Interviewer: A phenylalanine sits beside a lysine in a loop of our target, a bacterial DUF1659 domain-containing protein. The binder is an antibody Fv.

The target sequence: MAVVEKDKNTQILYKVQTGTSAGDNSPTYSTRTLSNISPDITTADALELGQAVGSLQKFPLGSVYLRNTVEVVAGE

The starting binder: VH: EVQLVESGGGLVQPGGSLRLSCATSGFTYSLLFMSWVRQPPGKALEWLGFILQIPRISTTEYSASVKGRFSISRDNSQSILYLQMNTLRAEDSATYYCARAQPRQIALGYWGQGTSVTVSS VL: DIVMTQSPSSLAVSAGEKVTMSCKSSQSYLYDDGIDDYLAWYQQKPGQSPKLLIYWDDERASGVPDRFTGSGSGTDFTLTINGVQAEDLAVYYCKQEVGSHTFGGGTKLELK

Modelled complex:
């Protein structure tokens, strides 16, 4: 039985520094999400978009992630 | 100087469609964050959706009240923002504004003058 | 959806008085860290388009007089006008700029 992917959903996650750790003063981050991203987005474009969204808010930008979620189902 | 001018409003029957335009000028950055906002006569402002665009990428989000019926898009020159409104209802009658974020923030610092939409038999 | 509740719905004051109006959200927009920092206030004078007044909870937009002060956090926010002037006649709307993007119902300010 073949297994197929269905309903691909693409998001960009971006970390923003909202604090520091009391123990060693290292940065702590909150995760923000940009939804409804084209599943055809390249990693370069995803980084550019995450950096652009980071410029619209006051916290320092950390890492940017591309997240794809698919339902896996039995083919017919 | 950033300027926004809405057009395309008018009278339309229930169940009908209408496309609003927002002509933009004075834009100095590649990042474009714009929203459509409406205000029924004598009522509060209601956010409808936004578009966020960089050169090769755009993404949109919509309020629950219009999701699936309205869509936001841009022309090829990226100087005109559209609001496509389908399956219109009487409660969609309002003044429609386009608005743009100020540089380096998300708050809507620039607004057009609005265009009136009336949905009536 | 998150509901933004403004109170009072209207008020009338004399010029020079201090005015305080409230905006409350039914839920805060909580990230992992519980920080909520993107409330804005808009002013709409009769017959005009809205104008941005306050962003990021308490930052005045360019050209906004210092008599306007935003404060609060989480679910409870306040706009204060310290020394109301005639040109401040307007409806004031709060808006959550991240999360729901919802406007409040407005507070109408009248003089006298």
């Amino acid at each position: 039985m073949a297994v197929v992917e269905k309903d691909k959903n693409t998001q960009i996650l971006y970390k923003v520094q909202t604090g520091t750790s009391a123990g060693d003063n290292s940065p702590t981050y909150s995760t923000r999400t940009l939804s409804n991203i084209s599943p055809d987005i390249t990693t370069a474009d995803a980084l550019e978009l995450g950096q652009a969204v980071g410029s619209l808010q006051k916290f320092p930008l950390g890492s940017v992630y591309l997240r794809n979620t698919v339902e896996v189902v039995a083919g017919e | 100087e950033v300027q926004l001018v809405e057009s395309g409003g008018g009278l339309v029957q229930p169940g009908g469609s209408l496309r609003l335009s927002c002509a933009t000028s004075g834009f100095t950055y590649s990042l474009l964050f714009m929203s459509w906002v409406r205000q029924p006569p004598g009522k509060a402002l209601e956010w409808l959706g936004f578009i966020l665009q960089i050169p090769r990428i755009s993404t949109t989000e919509y309020s629950a009240s219009v999701k699936g019926r309205f869509s936001i898009s841009r022309d090829n020159s990226q100087s005109i923002l559209y609001l496509q409104m389908n399956t219109l209802r009487a409660e969609d009658s309002a003044t429609y504004y386009c608005a743009r974020a100020q540089p380096r923030q998300i708050a809507l610092g620039y607004w057009g003058q609005g265009t009136s939409v009336t949905v009536s038999s | 959806d998150i509901v933004m509740t403004q109170s009072p719905s209207s008020l009338a004051v004399s010029a020079g008085e201090k005015v305080t109006m409230s905006c409350k959200s039914s839920q805060s927009y909580l990230y992992d860290d519980g920080i909520d920092d993107y409330l804005a206030w808009y002013q709409q004078k009769p017959g005009q388009s809205p104008k941005l007044l306050i962003y990021w909870d308490d930052e005045r937009a360019s050209g906004v007089p210092d008599r306007f002060t935003g404060s609060g956090s989480g679910t409870d926010f306040t706009l204060t006008i310290n020394g109301v002037q005639a040109e401040d006649l307007a409806v004031y709307y709060c808006k959550q700029e991240v999360g729901s993007h919802t406007f409040g119902g407005g507070t109408k300010l009248e003089l006298k």

What surrounds that phenylalanine?

Designer: Numbering runs sequentially along each chain, with H: marking the heavy chain, L: the light chain and no prefix the target. Phe59 and Lys58 face the light chain, as do strand residues Thr18 and Arg32. The heavy chain covers a helical surface, acidic at Asp45 and Glu48 and hydrophobic from Leu49 to Leu56. All structures and binding effects here are computed, and none is measured.

Interviewer: Each round alters the template, our best design so far. In CDR-H2, H:Ile57 rests on Ile41, Asp45 and Leu49. How would H:isoleucine 57 to valine change the interaction?

Designer: It is predicted to strengthen it, and this becomes the template. Valine keeps Ile41 and Asp45 but releases Leu49, while H:Arg56 now packs against Asp45. The shorter side chain may let the loop settle closer.

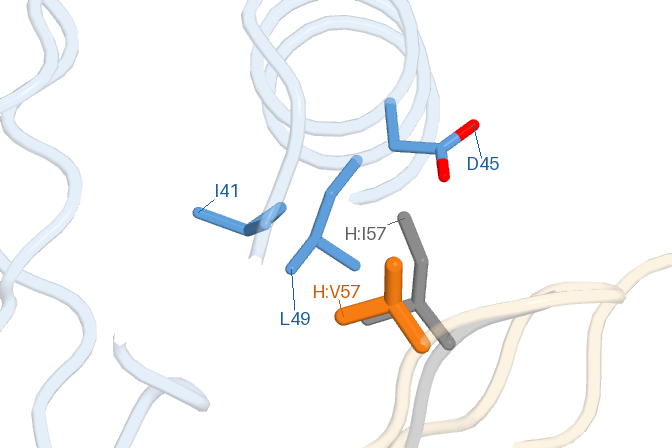
H:isoleucine 57 to valine, with the old side chain gray, the new one orange and the target's Ile41, Asp45 and Leu49 blue. The close-ups each come from a single predicted structure, whose polar contacts are dashed; the discussion ignores those that don't recur across predictions.

Interviewer: H:Ile54 lies against Glu48 and Leu49; L:Tyr38 touches Gln57 and hydrogen-bonds to the Lys58 backbone. Do H:isoleucine 54 to leucine and L:tyrosine 38 to histidine bring about stronger binding?

Designer: No, predicted binding weakens, so the template stays. The complex cannot be placed reliably. Altered branching or the missing tyrosine hydroxyl could be responsible.

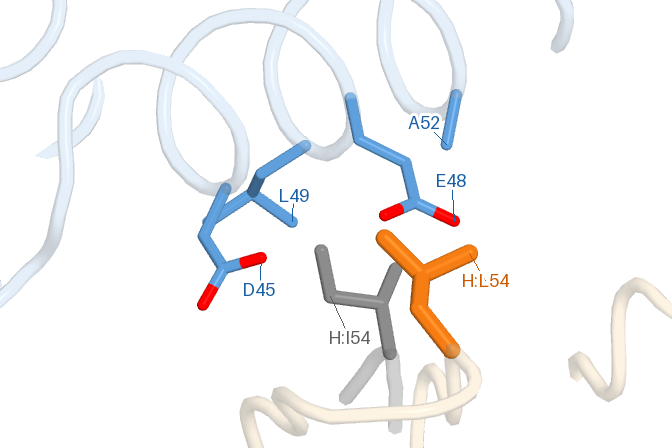
H:isoleucine 54 to leucine, near Glu48 and Leu49.

Interviewer: H:Leu31 in CDR-H1 covers Ala52 and Leu56, and H:Leu52 covers Leu34, Leu49 and Val53. Are H:leucine 31 to aspartate and H:leucine 52 to serine deleterious?

Designer: Yes, severely so in the prediction, and both are dropped. No dependable pose emerges. Small polar side chains probably suit this hydrophobic surface poorly.

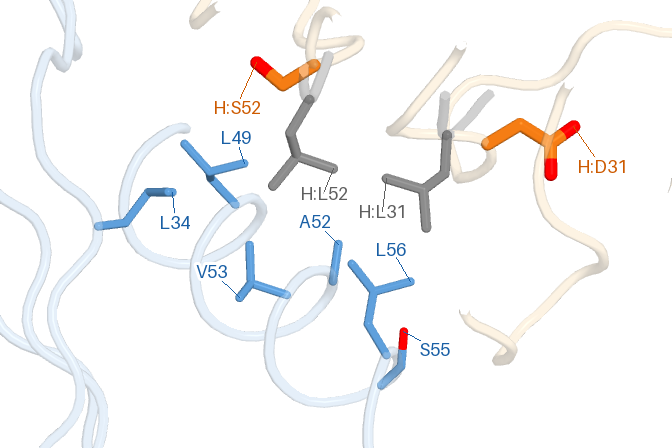
H:leucine 31 to aspartate and H:leucine 52 to serine, near Leu49, Ala52, Val53 and Leu56.

Interviewer: Say we engineer H:isoleucine 54 to threonine, L:tyrosine 29 to phenylalanine and L:isoleucine 35 to arginine. H:Ile54 meets Glu48 and Leu49, L:Tyr29 has no stable contact, and L:Ile35 meets Thr18 and Phe59. Gain, loss or no real change?

Designer: A predicted gain, and all three enter the template. H:Thr54 hydrogen-bonds to Glu48, which also engages H:Arg56 through a salt bridge and a backbone hydrogen bond. Some packing on Leu34, Ile41 and Asp45 goes, and neither new light-chain residue holds a contact. A hydroxyl plausibly suits the carboxylate better than a hydrocarbon does, though no change is isolated.

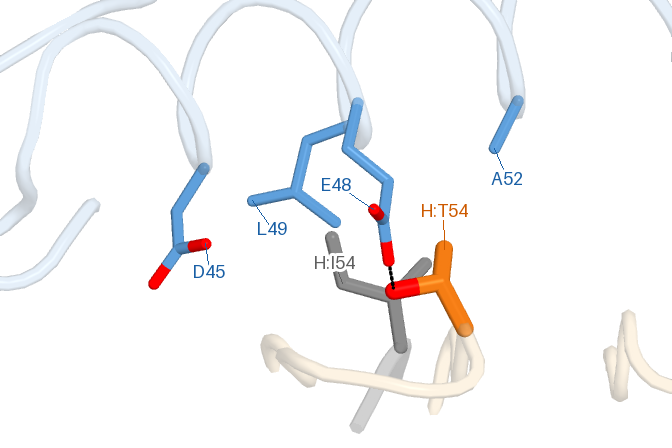
H:isoleucine 54 to threonine, near Asp45, Glu48 and Leu49.

Interviewer: In CDR-L1, L:Asp32 and L:Asp33 each form a salt bridge with the target's Arg32. Do L:aspartate 32 to glutamate and L:aspartate 33 to asparagine improve binding?

Designer: Yes, by the prediction, and both carry forward. Neither new residue keeps a lasting contact, although L:Tyr31 now leans on Ser30. The contacts do not explain this gain.

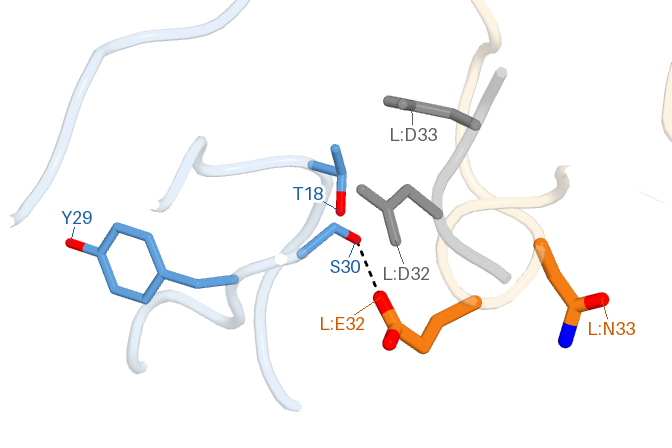
L:aspartate 32 to glutamate and L:aspartate 33 to asparagine near Thr18, Tyr29 and Ser30, with the old binder laid onto the new pose.

Interviewer: H:Thr59 sits on Ile37 and Leu49, while H:Gln105 in CDR-H3 grazes Leu56. What is the net effect of H:threonine 59 to valine with H:glutamine 105 to leucine?

Designer: A large predicted loss; the template stands. Both keep their contacts and H:Thr54 reaches Leu49, but H:Val57 leaves Glu48 and H:Lys67 loses its hydrogen bond to Asn36. Valine resembles threonine in shape, so the missing hydroxyl may matter, but so may the leucine.

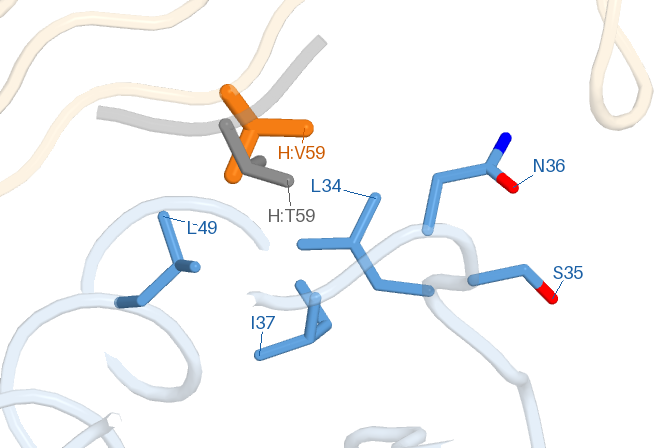
H:threonine 59 to valine, near Asn36, Ile37 and Leu49.

Interviewer: L:Glu32 is free of the target, L:Arg35 rests on Phe59 near the like-charged Lys58, and L:Asp37 pairs with Arg32 while touching Lys58 and Phe59. How would L:glutamate 32 to proline, L:arginine 35 to isoleucine and L:aspartate 37 to asparagine change the interaction?

Designer: They are predicted to weaken it greatly and are discarded. Proline just brushes Ser30, isoleucine regains Thr18 alongside Phe59, and asparagine disengages. Removing a negative charge near Arg32 and Lys58 is a plausible cause, as is stiffening the loop.

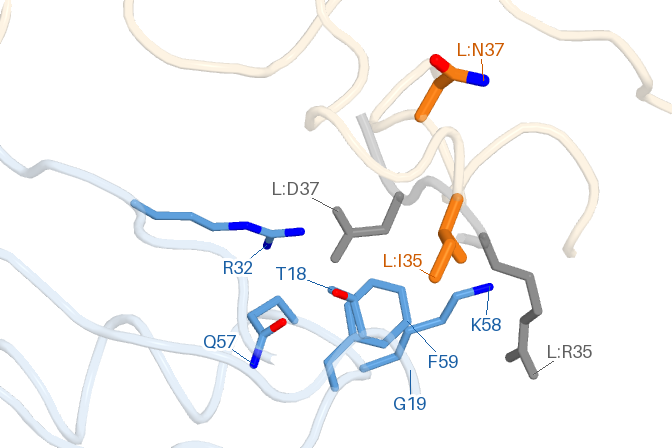
L:arginine 35 to isoleucine and L:aspartate 37 to asparagine, near Thr18, Arg32, Lys58 and Phe59.

Interviewer: H:Leu52 packs against Leu49 and Val53, L:Glu32 remains unengaged, and L:Asp37 pairs with Arg32. Do H:leucine 52 to glutamate, L:glutamate 32 to serine and L:aspartate 37 to glutamate bring about stronger binding?

Designer: No, computed binding weakens sharply, and we keep the template. The pose is uncertain. Burying a charge against hydrophobic residues is likely costly, though the longer acid at L:37 could also fit badly.

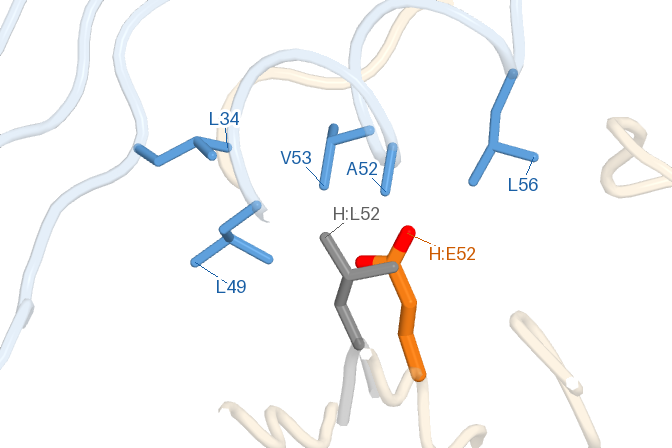
H:leucine 52 to glutamate, near Leu34, Leu49 and Val53.

Interviewer: H:Pro55 skims Glu48, H:Thr59 contacts Ile37 and Leu49, and H:Gln105 skims Leu56. Are H:proline 55 to tyrosine, H:threonine 59 to valine and H:glutamine 105 to tyrosine deleterious?

Designer: Yes, strongly so in the prediction, and none is kept. The tyrosines hardly reach the target. Valine retains its packing, but the Asn36 hydrogen bond goes again, and H:Leu52 slips off Val53. Both variants with this valine also alter H:105, so blame remains ambiguous.

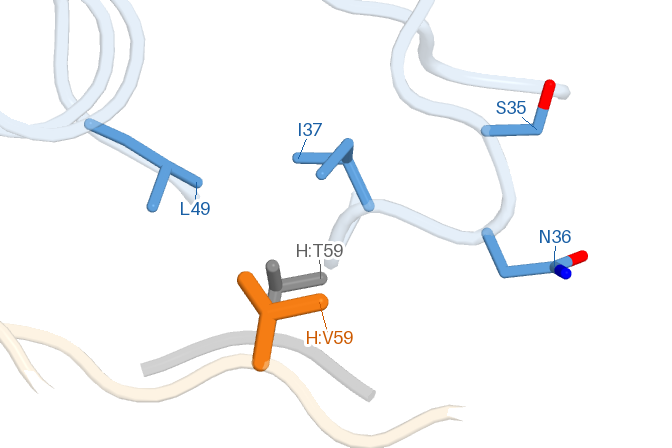
H:threonine 59 to valine, beside Ser35, Asn36, Ile37 and Leu49.

Interviewer: Say we engineer H:leucine 31 to tyrosine, H:valine 57 to proline and H:serine 58 to glycine. The leucine covers Ala52 and Leu56, the valine meets Asp45, Glu48 and Leu49, and the serine grazes Leu49. Gain, loss or no real change?

Designer: A heavy predicted loss, leaving the template as it is. There is no trustworthy pose. Tyrosine may crowd the helix, and proline followed by glycine could reshape CDR-H2.

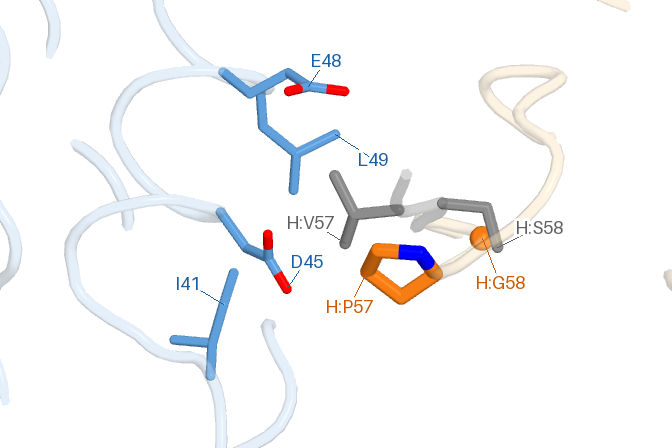
H:valine 57 to proline and H:serine 58 to glycine near Asp45, Glu48 and Leu49, with the variant laid onto the earlier pose.

Interviewer: H:Leu31 still covers Ala52 and Leu56, L:Gly34 brushes Thr18, and L:Val98 in CDR-L3 has no regular contact. Do H:leucine 31 to isoleucine, L:glycine 34 to aspartate and L:valine 98 to lysine improve binding?

Designer: Yes, the prediction improves, making this the template. Isoleucine preserves the packing and lysine stays unengaged. L:Asp34 hydrogen-bonds to Ser30 and forms a salt bridge with Arg32, while the backbones of L:Asn33 and L:Arg35 bond to Thr18 and Arg32 respectively. This polar network may explain the gain, though the changes come together.

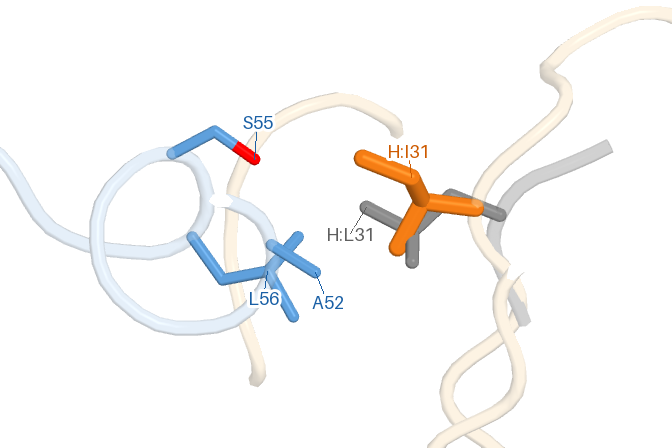
H:leucine 31 to isoleucine, near Ala52, Ser55 and Leu56.

Interviewer: H:Arg104 lightly touches Ser55, Leu56 and Gln57. What is the net effect of H:arginine 104 to glycine?

Designer: No net effect is predicted, so arginine stays. Glycine makes the same faint contacts, suggesting that the long side chain contributes little.

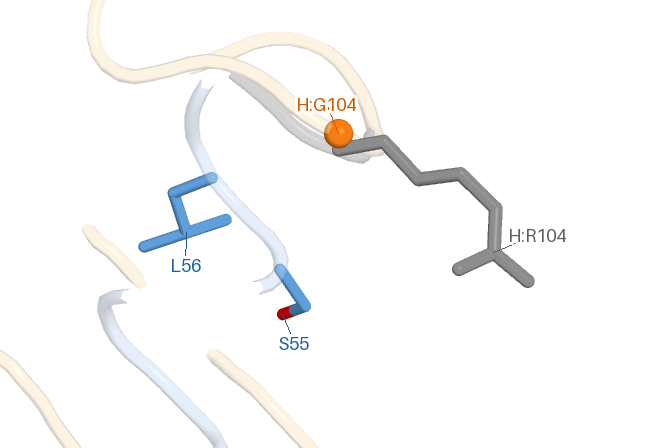
H:arginine 104 to glycine, near Ser55 and Leu56.

Interviewer: H:Ile106 presses on Leu56. How would H:isoleucine 106 to methionine change the interaction?

Designer: It likely wouldn't change predicted binding, and isoleucine stays. Methionine keeps the packing and adds a backbone-to-backbone hydrogen bond with Leu56, but H:Ile31 loses that leucine. These and other shifts may cancel.

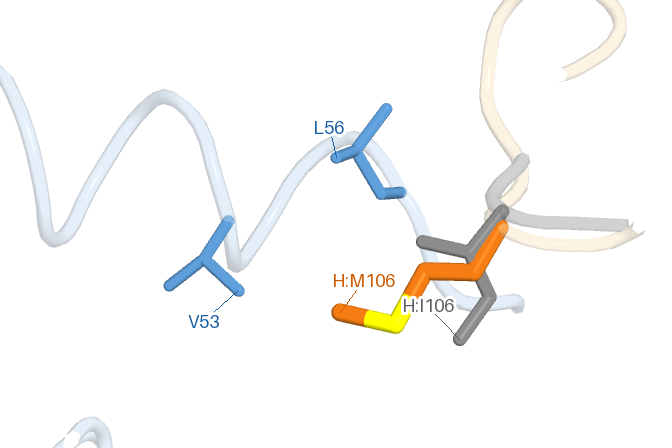
H:isoleucine 106 to methionine, near Val53 and Leu56.

Interviewer: H:Gln105 grazes Leu56, the L:Asn33 backbone bonds to Thr18, and L:Tyr38 now packs against and hydrogen-bonds to Arg32. Do H:glutamine 105 to glycine, L:asparagine 33 to aspartate and L:tyrosine 38 to phenylalanine bring about stronger binding?

Designer: No, modelled binding is far weaker, and the template holds. Glycine still grazes Leu56, aspartate only skims Thr18 and Ser30, and phenylalanine packs on Arg32 without bonding. The lost hydrogen bonds may matter, although every variant altering H:Gln105 also fares badly.

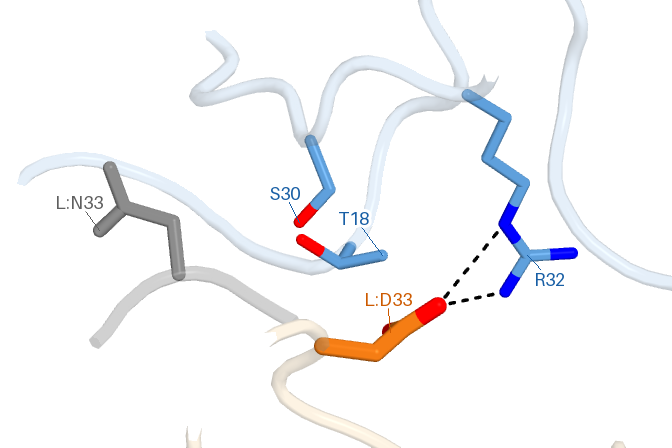
L:asparagine 33 to aspartate near Thr18, Ser30 and Arg32, with the old binder laid onto the new pose.

Interviewer: L:Glu32 has no persistent target contact. Is L:glutamate 32 to aspartate deleterious?

Designer: No, it is predicted to be neutral, and glutamate remains. Aspartate is equally unengaged. Neighboring bonds to Thr18 and Arg32 disappear, so those individual contacts may be dispensable.

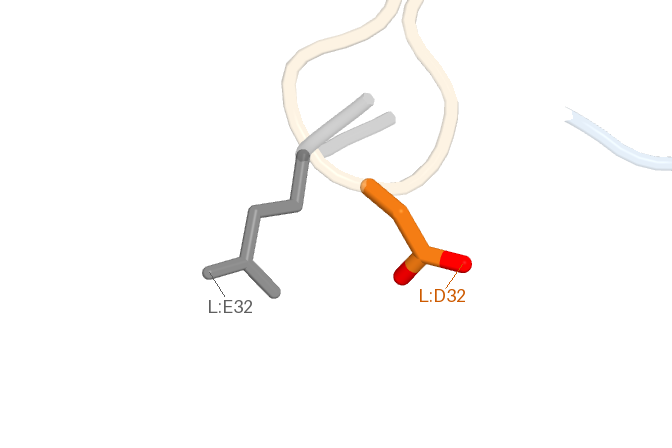
L:glutamate 32 to aspartate, with no target residue close enough to draw.

Interviewer: Say we combine H:arginine 104 to glycine with H:isoleucine 106 to methionine, where arginine skims Ser55 through Gln57 and isoleucine packs on Leu56. Gain, loss or no real change?

Designer: No real predicted change, so neither is adopted. Glycine keeps the faint contacts, and methionine again packs and bonds with Leu56. Both positions appear tolerant.

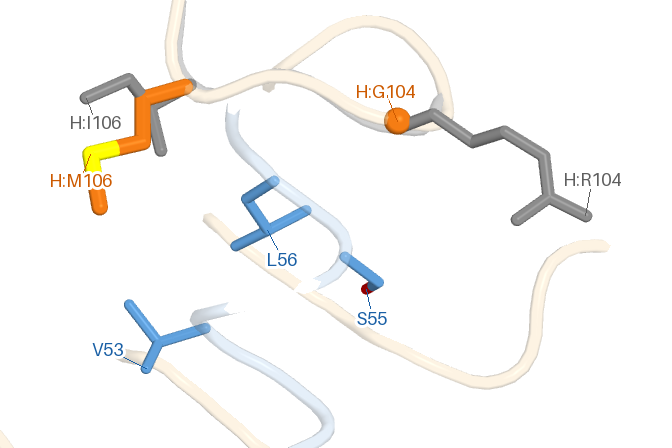
H:arginine 104 to glycine and H:isoleucine 106 to methionine, near Val53, Ser55 and Leu56.

Interviewer: Which design comes out best?

Designer: The template from round eleven, predicted to bind far better than the start, with a confidently modelled interface. It carries H:Ile31, H:Thr54, H:Val57, L:Phe29, L:Glu32, L:Asn33, L:Asp34, L:Arg35 and L:Lys98.

Its sequence: VH: EVQLVESGGGLVQPGGSLRLSCATSGFTYSILFMSWVRQPPGKALEWLGFILQTPRVSTTEYSASVKGRFSISRDNSQSILYLQMNTLRAEDSATYYCARAQPRQIALGYWGQGTSVTVSS VL: DIVMTQSPSSLAVSAGEKVTMSCKSSQSFLYENDRDDYLAWYQQKPGQSPKLLIYWDDERASGVPDRFTGSGSGTDFTLTINGVQAEDLAVYYCKQEKGSHTFGGGTKLELK

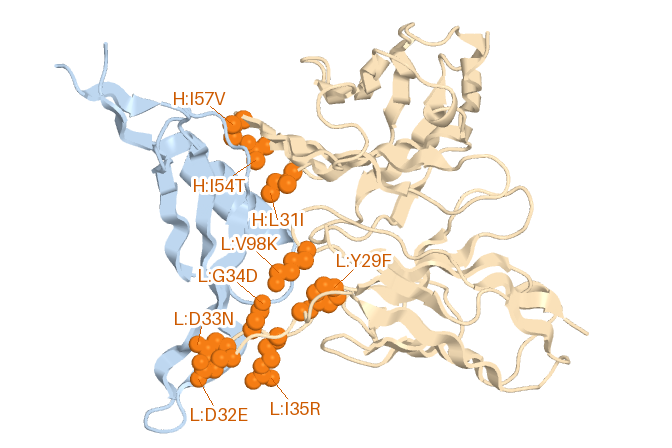
The whole final complex, with the target pale blue, the binder pale orange and side chains differing from the start as orange spheres.

Interviewer: What does this target want from a binder?

Designer: The predictions favor aliphatic side chains at H:31, H:52 and H:106 over Leu49, Ala52, Val53 and Leu56. At the acidic Asp45 and Glu48, they favor a hydroxyl at H:54, arginine at H:56 and compact valine at H:57. Around Arg32, they favor aspartates at L:34 and L:37 and tyrosine at L:38, with L:Arg35 packing on Phe59 and L:Trp56 on Lys58.

They argue against polar or charged residues on the hydrophobic patch, a bulky ring at H:31, new loop prolines, and replacing H:Thr59 or H:Gln105. Those cautions all come from combined changes, so they remain inferences.